Interviewer: The surface in question is a patch of strands and adjoining loops, with aromatic, polar and charged side chains, on a DUF5655 domain-containing protein from Bacillota. The binder is a nanobody, numbered sequentially rather than by an antibody scheme.

The target is: MDADVLRFFDKMPKALPLYEAFVNKLCSEFDDVTIKVQKTQISFSNTHDFAFVWLPIRKVKGRPDIYIVVSFGLDYQVKDSRIEEVTEPYPKRWTHHVIIQSDSEIDQQLMEWIKQAYSFSLTK

The starting nanobody is: EVQLVESGGGLVQPGGSLRLSCAASGFTFSRFTQIGWVRRAPGKGEELVAYISEFVGLTWYADSVKGRFTISADISKNTAYLQMNSLRVEDTAVYYCARIRLFDDDDYEVDYWGQGTLVTVSS

This is the structural model for those sequences.
């Protein structure tokens, strides 16, 4: 286990297994991924960043006590009830945020979105 | 197209207060947006003085300003703020609003810089 990852999860160590499940699935599907642990997110990149993991520190009413947010960038807006929020950090590029509170939510639908983000990032 | 426009700078006496504003256009603040205030003073280089990350519930202040400055954001107005109280001569600098990505401690990358607003603290 990377020491930087352990430090990132210090404030919510019970979320670490969710992260590990996500990374294991991501690395099983993609060979060439750079992972960088940053202050407020962990980034996943090929030639550019295509996905992120965020760890909430502050509780938000209506959200689970233990969760991570998986984020991914596309050139279009996904319409799906699982999308907690969509932002446009750059013109015509949309970052989608999905709450993950269990291993079962790291499913084929999520990984298909991640695959699209991976492919989009290669052509940026 | 993306712009960050600061306002609220000026001349103030030691012990005074100023409130800086940073209005964003060309993108919309969200709970995932990270905004920082960076200052540059002659001979001191660049200093990240505060940042806010609403989603992770984190506000951070450099030791030099802790207890005196307060960062906030109003997503509905697409605006970030820096309330600066108990100002000192050493706070004299050009203050920039920035959308940032944070690495570790005060190590960061800037996605977009504002134009800067001058704060002069002088008796």
């Amino acid at each position: 286990m990377d020491a930087d990852v352990l430090r990132f999860f210090d404030k919510m160590p019970k979320a670490l297994p969710l992260y590990e499940a996500f990374v294991n699935k991501l690395c099983s599907e993609f060979d060439d991924v750079t992972i960088k642990v940053q202050k407020t997110q962990i980034s996943f990149s090929n030639t550019h960043d295509f996905a992120f993991v965020w760890l909430p520190i502050r509780k938000v009413k209506g959200r689970p006590d233990i969760y991570i947010v998986v984020s991914f960038g596309l050139d279009y807006q996904v319409k799906d009830s699982r999308i907690e929020e969509v932002t446009e950090p750059y013109p015509k590029r949309w970052t989608h945020h999905v709450i993950i509170q269990s291993d079962s939510e790291i499913d084929q639908q999520l990984m298909e979105w991640i695959k699209q983000a991976y492919s989009f990032s290669l052509t940026k | 197209e993306v712009q960050l426009v600061e306002s609220g700078g000026g001349l103030v006496q030691p012990g005074g207060s100023l409130r800086l504003s940073c209005a964003a256009s060309g993108f919309t603040f969200s709970r995932f947006t990270q905004i920082g205030w960076v200052r540059r003073a002659p001979g001191k280089g660049e200093e990240l003085v505060a940042y806010i990350s609403e989603f992770v519930g984190l506000t951070w202040y450099a030791d030099s300003v802790k207890g005196r400055f307060t960062i906030s954001a109003d997503i509905s107005k697409n605006t970030a703020y820096l309330q600066m109280n108990s100002l000192r001569v050493e706070d004299t600098a050009v203050y920039y609003c920035a959308r940032i990505r944070l690495f570790d401690d005060d190590d960061y990358e800037v996605d977009y810089w504002g134009q800067g607003t001058l704060v002069t603290v002088s008796s």

Designer: Every structure and outcome here is a prediction, and none rests on measurement. Each variant is compared with its parent, the best design so far.

Interviewer: In your opinion, does R101->N/Y112->F push affinity up or down?

Designer: Up, by prediction, and both CDR3 substitutions are kept. The starting nanobody has no reliable pose, whereas this variant settles onto the target. Its N101 only grazes target Q41 and its F112 finds no lasting partner, so the contacts don't explain the gain.

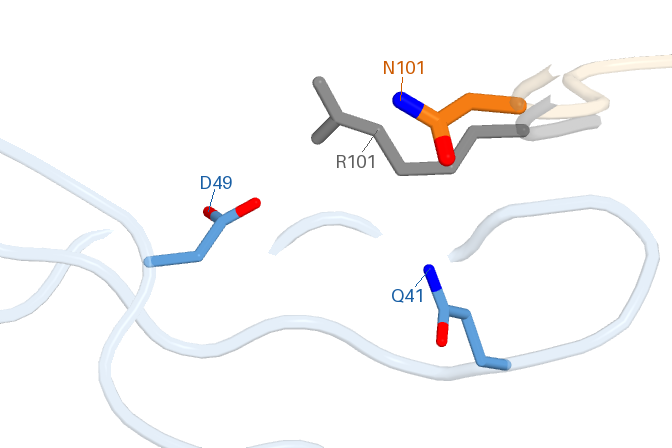
R101->N beside target Q41 and D49, with the old side chain gray, the new one orange and target residues blue. Here and below, any dashes link polar atoms that lie close in one sampled model; a bond that most other predictions lack is treated as absent in the text.

Interviewer: If S53->I/E54->S/V56->Y were the only difference from the parent, would binding stay the same?

Designer: No, it is predicted to fall sharply, so the parent stays. In the parent's CDR2, S53 brushes target T40 and W54, E54 makes a backbone hydrogen bond to target R58, and V56 rests against target T40, W54 and I57. The variant cannot be placed reliably. Two larger side chains may crowd this patch, though no single substitution can be blamed.

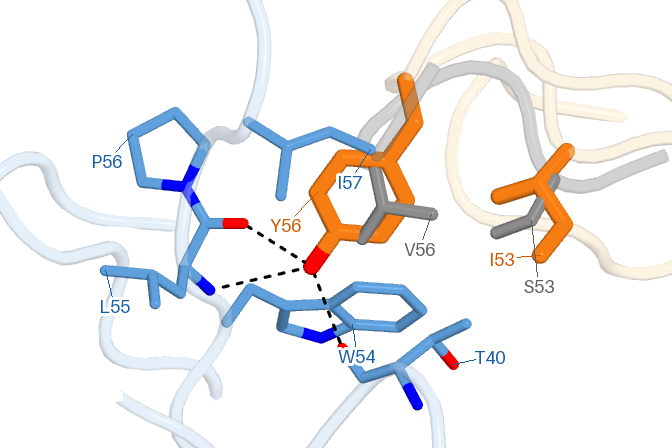
V56->Y and S53->I with target T40, W54, L55, P56 and I57.

Interviewer: I need a binder at least as good as the parent. Does F103->I clear that bar?

Designer: Yes, it surpasses the parent in the predictions and replaces it. Both side chains lie against target Q38, but with isoleucine the CDR3 backbone also hydrogen-bonds to the backbone of target K39, perhaps because a smaller residue lets the loops approach. Binder L58 gains contact with K39 too, although binder V56 loses target W54 and binder D111 loses its hydrogen bond to target Y90.

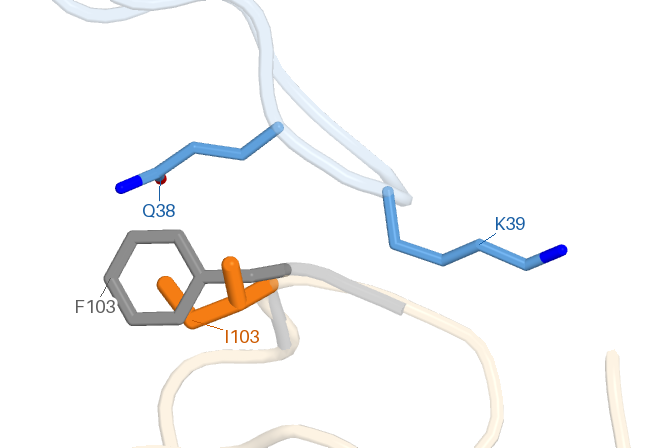
F103->I with target Q38 and K39.

Interviewer: Is S53->L likely to gain or lose affinity?

Designer: It is expected to lose affinity, so serine stays. Leucine presses against target T40 and W54, where serine only skims T40. New contacts appear elsewhere, but binder Q34, V56 and L58 lose their hold on target W54, T40 and K39, respectively. The extra bulk may displace its neighbours.

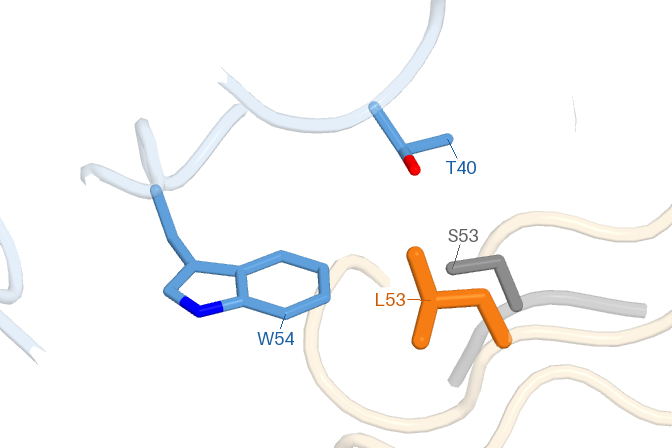
S53->L with target T40 and W54.

Interviewer: How would you characterise the impact of L102->I/I103->Y on the bound state?

Designer: The modelled bound state is destabilised, and the pair is dropped. Binder position 102 keeps its packing and backbone hydrogen bond with target K39. Tyrosine at 103 still meets target Q38 but lacks the backbone bond to K39, as phenylalanine does, which suggests a ring fits poorly here.

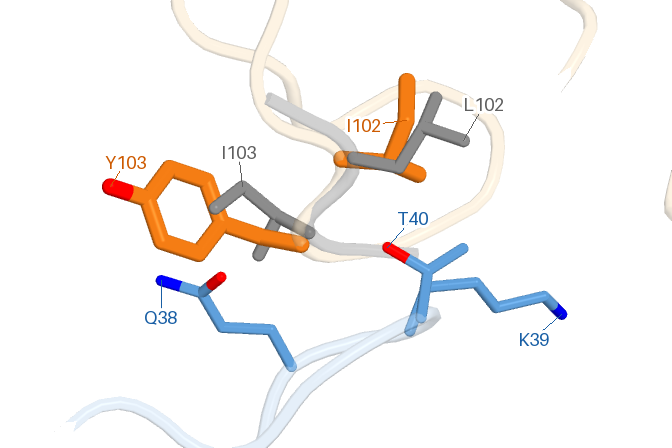
L102->I/I103->Y with target Q38, K39 and T40.

Interviewer: For N101->R, in which direction does binding move?

Designer: Neither, as computed, so the parent stands. Asparagine hydrogen-bonds to target Q38 and Q41, while the longer, positive arginine lies along target Q41 and F52 and forms a salt bridge with target D49. Binder L102 gains a backbone bond to Q41, but binder Q34 and L58 lose packing against target T40 and K39. The gains and losses may cancel.

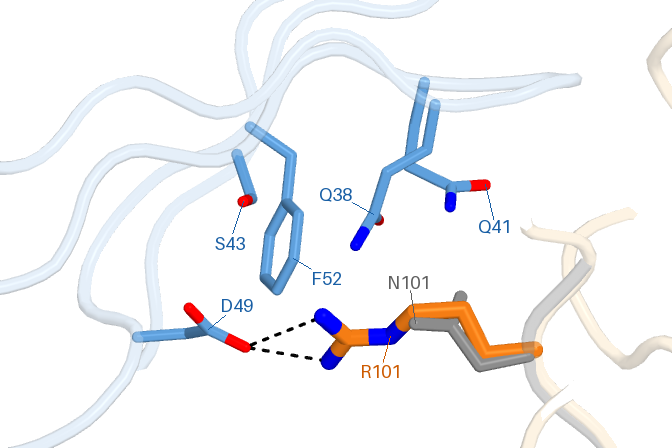
N101->R with target Q38, Q41, S43, D49 and F52.

Interviewer: Would you say L102->I alone pushes affinity up or down?

Designer: Up, in the predictions, and it carries forward. Isoleucine preserves the packing and backbone bond with target K39 and also reaches target T40, plausibly because it branches closer to the backbone. That points to tyrosine at 103 as the liability in the earlier pair.

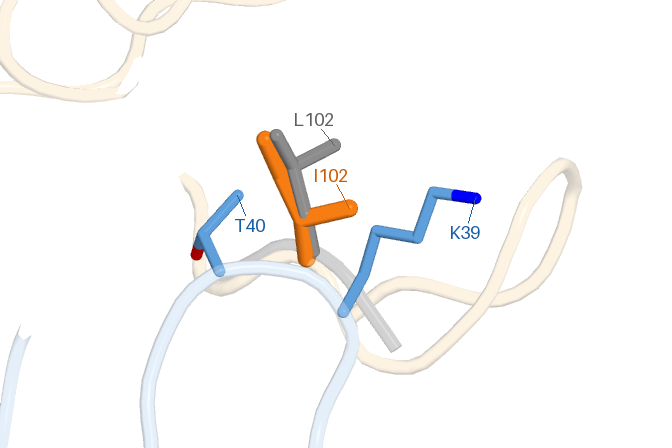
L102->I with target K39 and T40.

Interviewer: With F32->Y/F55->I/N101->R as the only difference, would binding remain the same?

Designer: No, predicted binding increases, and all three enter the parent. In CDR1, Y32 keeps the ring's contacts with target W54, V69 and H97, but not E85. In CDR2, I55 holds target W54 and P56 while giving up L55 and V69. Binder R101 replaces a faint touch on target Q41 with packing against Q41 and F52 and the D49 salt bridge. Binder I102 trades its backbone bond with target K39 for one to Q41. Arginine alone is neutral in an earlier parent, and I can't assign the credit here.

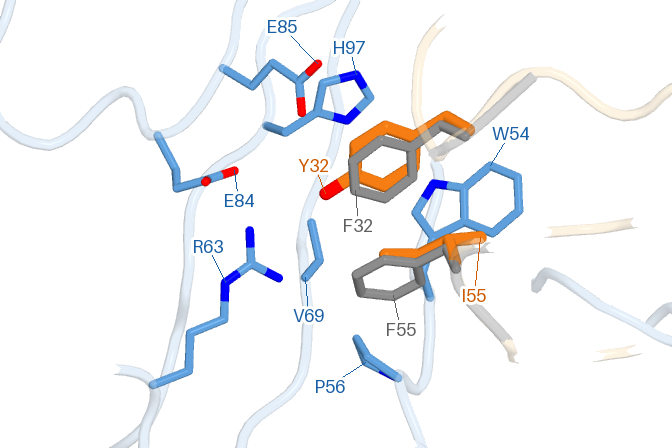
F32->Y and F55->I with target residues including W54, P56, V69, E85 and H97.

Interviewer: Does R99->G meet the bar of at least matching the parent?

Designer: No, it is predicted to fall far short and is discarded. This CDR3 arginine rests on target P89 and hydrogen-bonds to both the P89 backbone and target Y90. Glycine has no side chain to do that and makes no persistent contact, so an anchor appears to be lost.

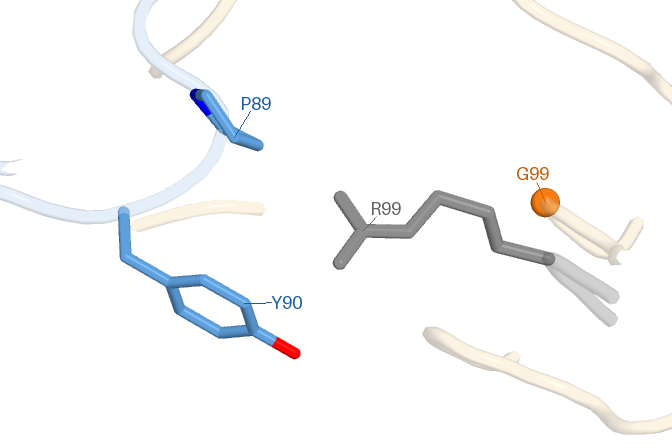
R99->G with target P89 and Y90.

Interviewer: Assess whether G57->S is likely to gain or lose affinity.

Designer: A gain is expected, and serine is retained. Glycine scarcely reaches target R58, whereas serine hydrogen-bonds to it. A small polar residue seems to suit this spot, giving the arginine a partner with little added bulk.

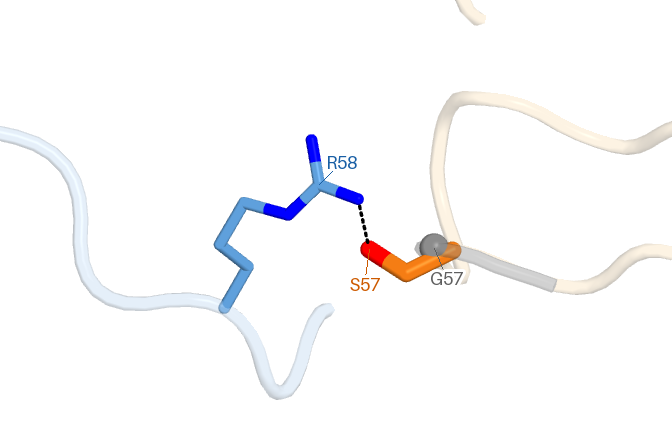
G57->S with target R58.

Interviewer: What does I55->R/R101->M do to the bound state?

Designer: It strongly destabilises the modelled complex, so neither is kept. Binder R55 still touches target W54, exchanges P56 for I57 and hydrogen-bonds to the target L55 backbone, but it brings a charge to a largely nonpolar patch. Binder M101 keeps the packing against target Q41 and F52 but cannot form the D49 salt bridge. Either change could be costly.

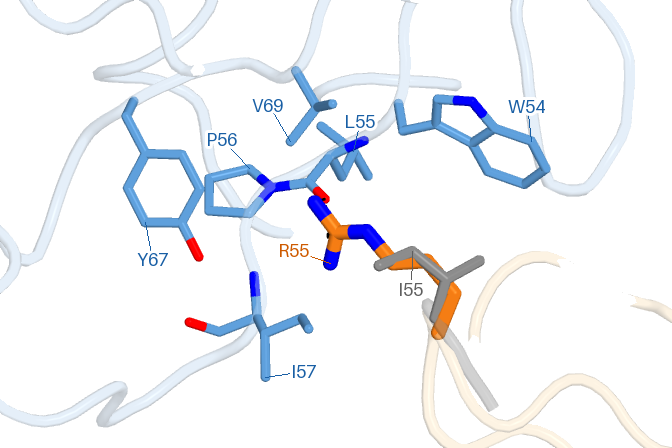
I55->R with target W54, L55, P56, I57, Y67 and V69.

Interviewer: For I55->L, indicate the direction of any change in binding.

Designer: Downward: predicted binding deteriorates, and isoleucine stays. Both isomers sit against target W54 and P56, so the contacts don't explain the difference. Their branching may affect the fit.

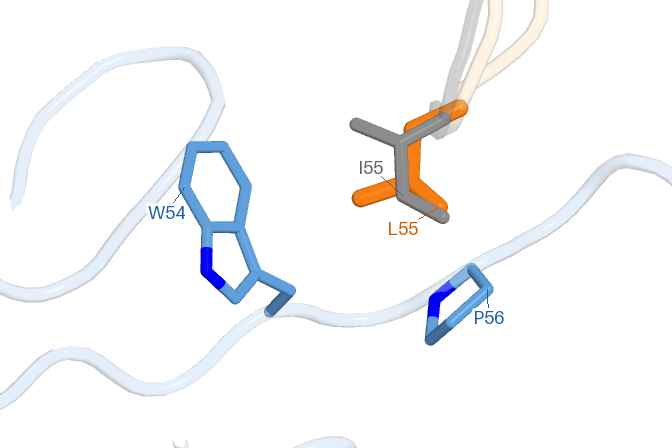
I55->L with target W54 and P56.

Interviewer: I'd welcome your view on whether V56->D moves affinity up or down.

Designer: Down, as computed, so valine remains. Aspartate keeps the contact with target T40 and adds target I57, while binder E54 gains a salt bridge and binder I55 a backbone bond, both with target R58. Those additions don't account for a loss. One possibility is the cost of stripping water from the aspartate's charge.

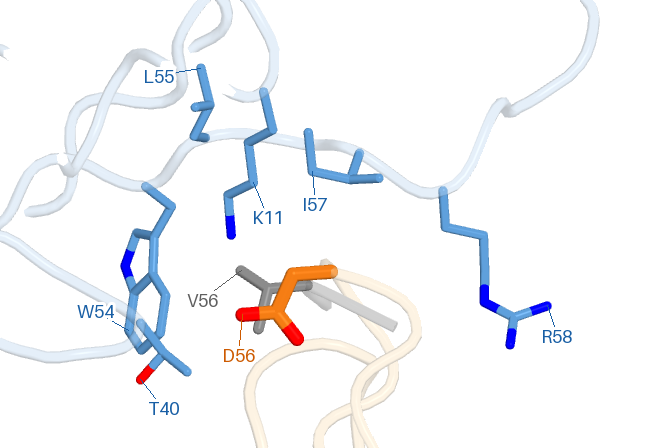
V56->D with target residues including T40, W54, I57 and R58.

Interviewer: Would binding hold steady if Y32->Q/R99->F/I102->D were the only difference?

Designer: No, a large decrease is predicted, with no dependable pose, and the parent stays. The variant removes the ring lying against target W54, V69 and H97, replaces the arginine bonded to target P89 and Y90, and puts a charge where isoleucine meets target K39 and T40. Any of these could contribute.

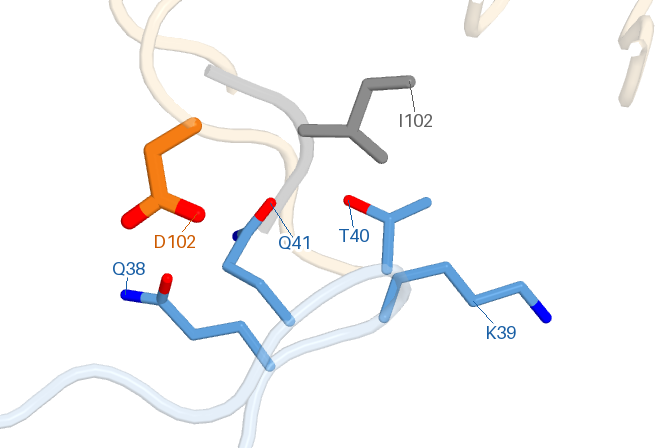
I102->D with target Q38, K39, T40 and Q41, the variant laid onto the parent's pose.

Interviewer: Is R99->F by itself at least as good as the parent?

Designer: No, it falls far short in the predictions and is set aside. Phenylalanine cannot reproduce arginine's hydrogen bonds to target P89 and Y90, and it finds no stable contact. Binder F27 now meets P89 and binder E54 pairs with target R58, without making up the loss. Since glycine also fares badly, this position seems to need arginine's reach and hydrogen bonding rather than mere bulk.

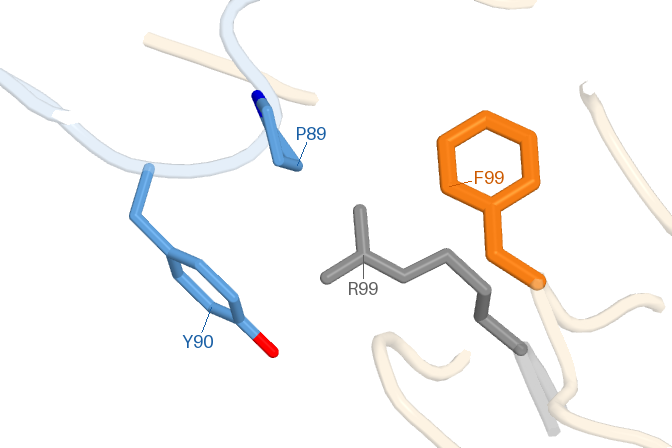
R99->F with target P89 and Y90.

Interviewer: Which design comes out best overall?

Designer: The one carrying F32->Y/F55->I/G57->S/L102->I/F103->I/Y112->F, with position 101 back at its original arginine. It is predicted to be far better than the start, with a confidently modelled interface.

Its sequence is: EVQLVESGGGLVQPGGSLRLSCAASGFTFSRYTQIGWVRRAPGKGEELVAYISEIVSLTWYADSVKGRFTISADISKNTAYLQMNSLRVEDTAVYYCARIRIIDDDDYEVDFWGQGTLVTVSS

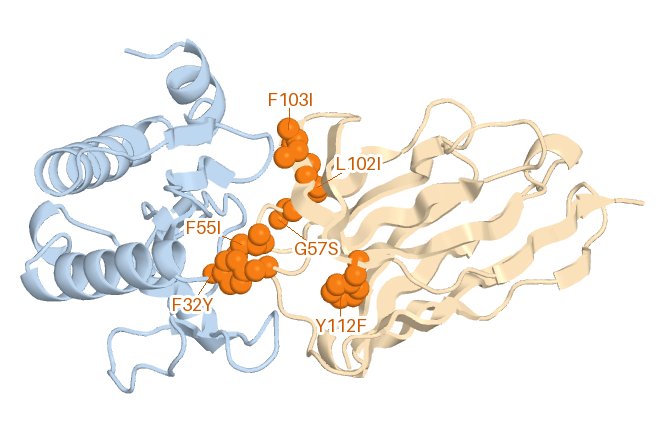
The whole final complex, with the target pale blue, the binder pale orange and side chains that differ from the start as orange spheres.

Interviewer: What does this target want from a binder?

Designer: In CDR3, the predictions favor arginine at 99 to hydrogen-bond with target P89 and Y90, and isoleucines at 102 and 103 to pack and make backbone bonds along target Q38 to Q41. Arginine at 101 reaches target F52 and D49, though asparagine does about as well in an earlier parent.

Around target W54, they favor an aromatic ring at binder 32 and isoleucine at 55, although 32 is never varied alone. Nearby, binder valine 56 suits target T40, and binder serine 57 suits target R58. Binder R31 and D105 add salt bridges to target E85 and K39, whose worth is untested.

The predictions argue against losing binder R99, and against bulk at 53, leucine at 55, a negative charge at 56 or a ring at 103, even when such changes bring new contacts elsewhere.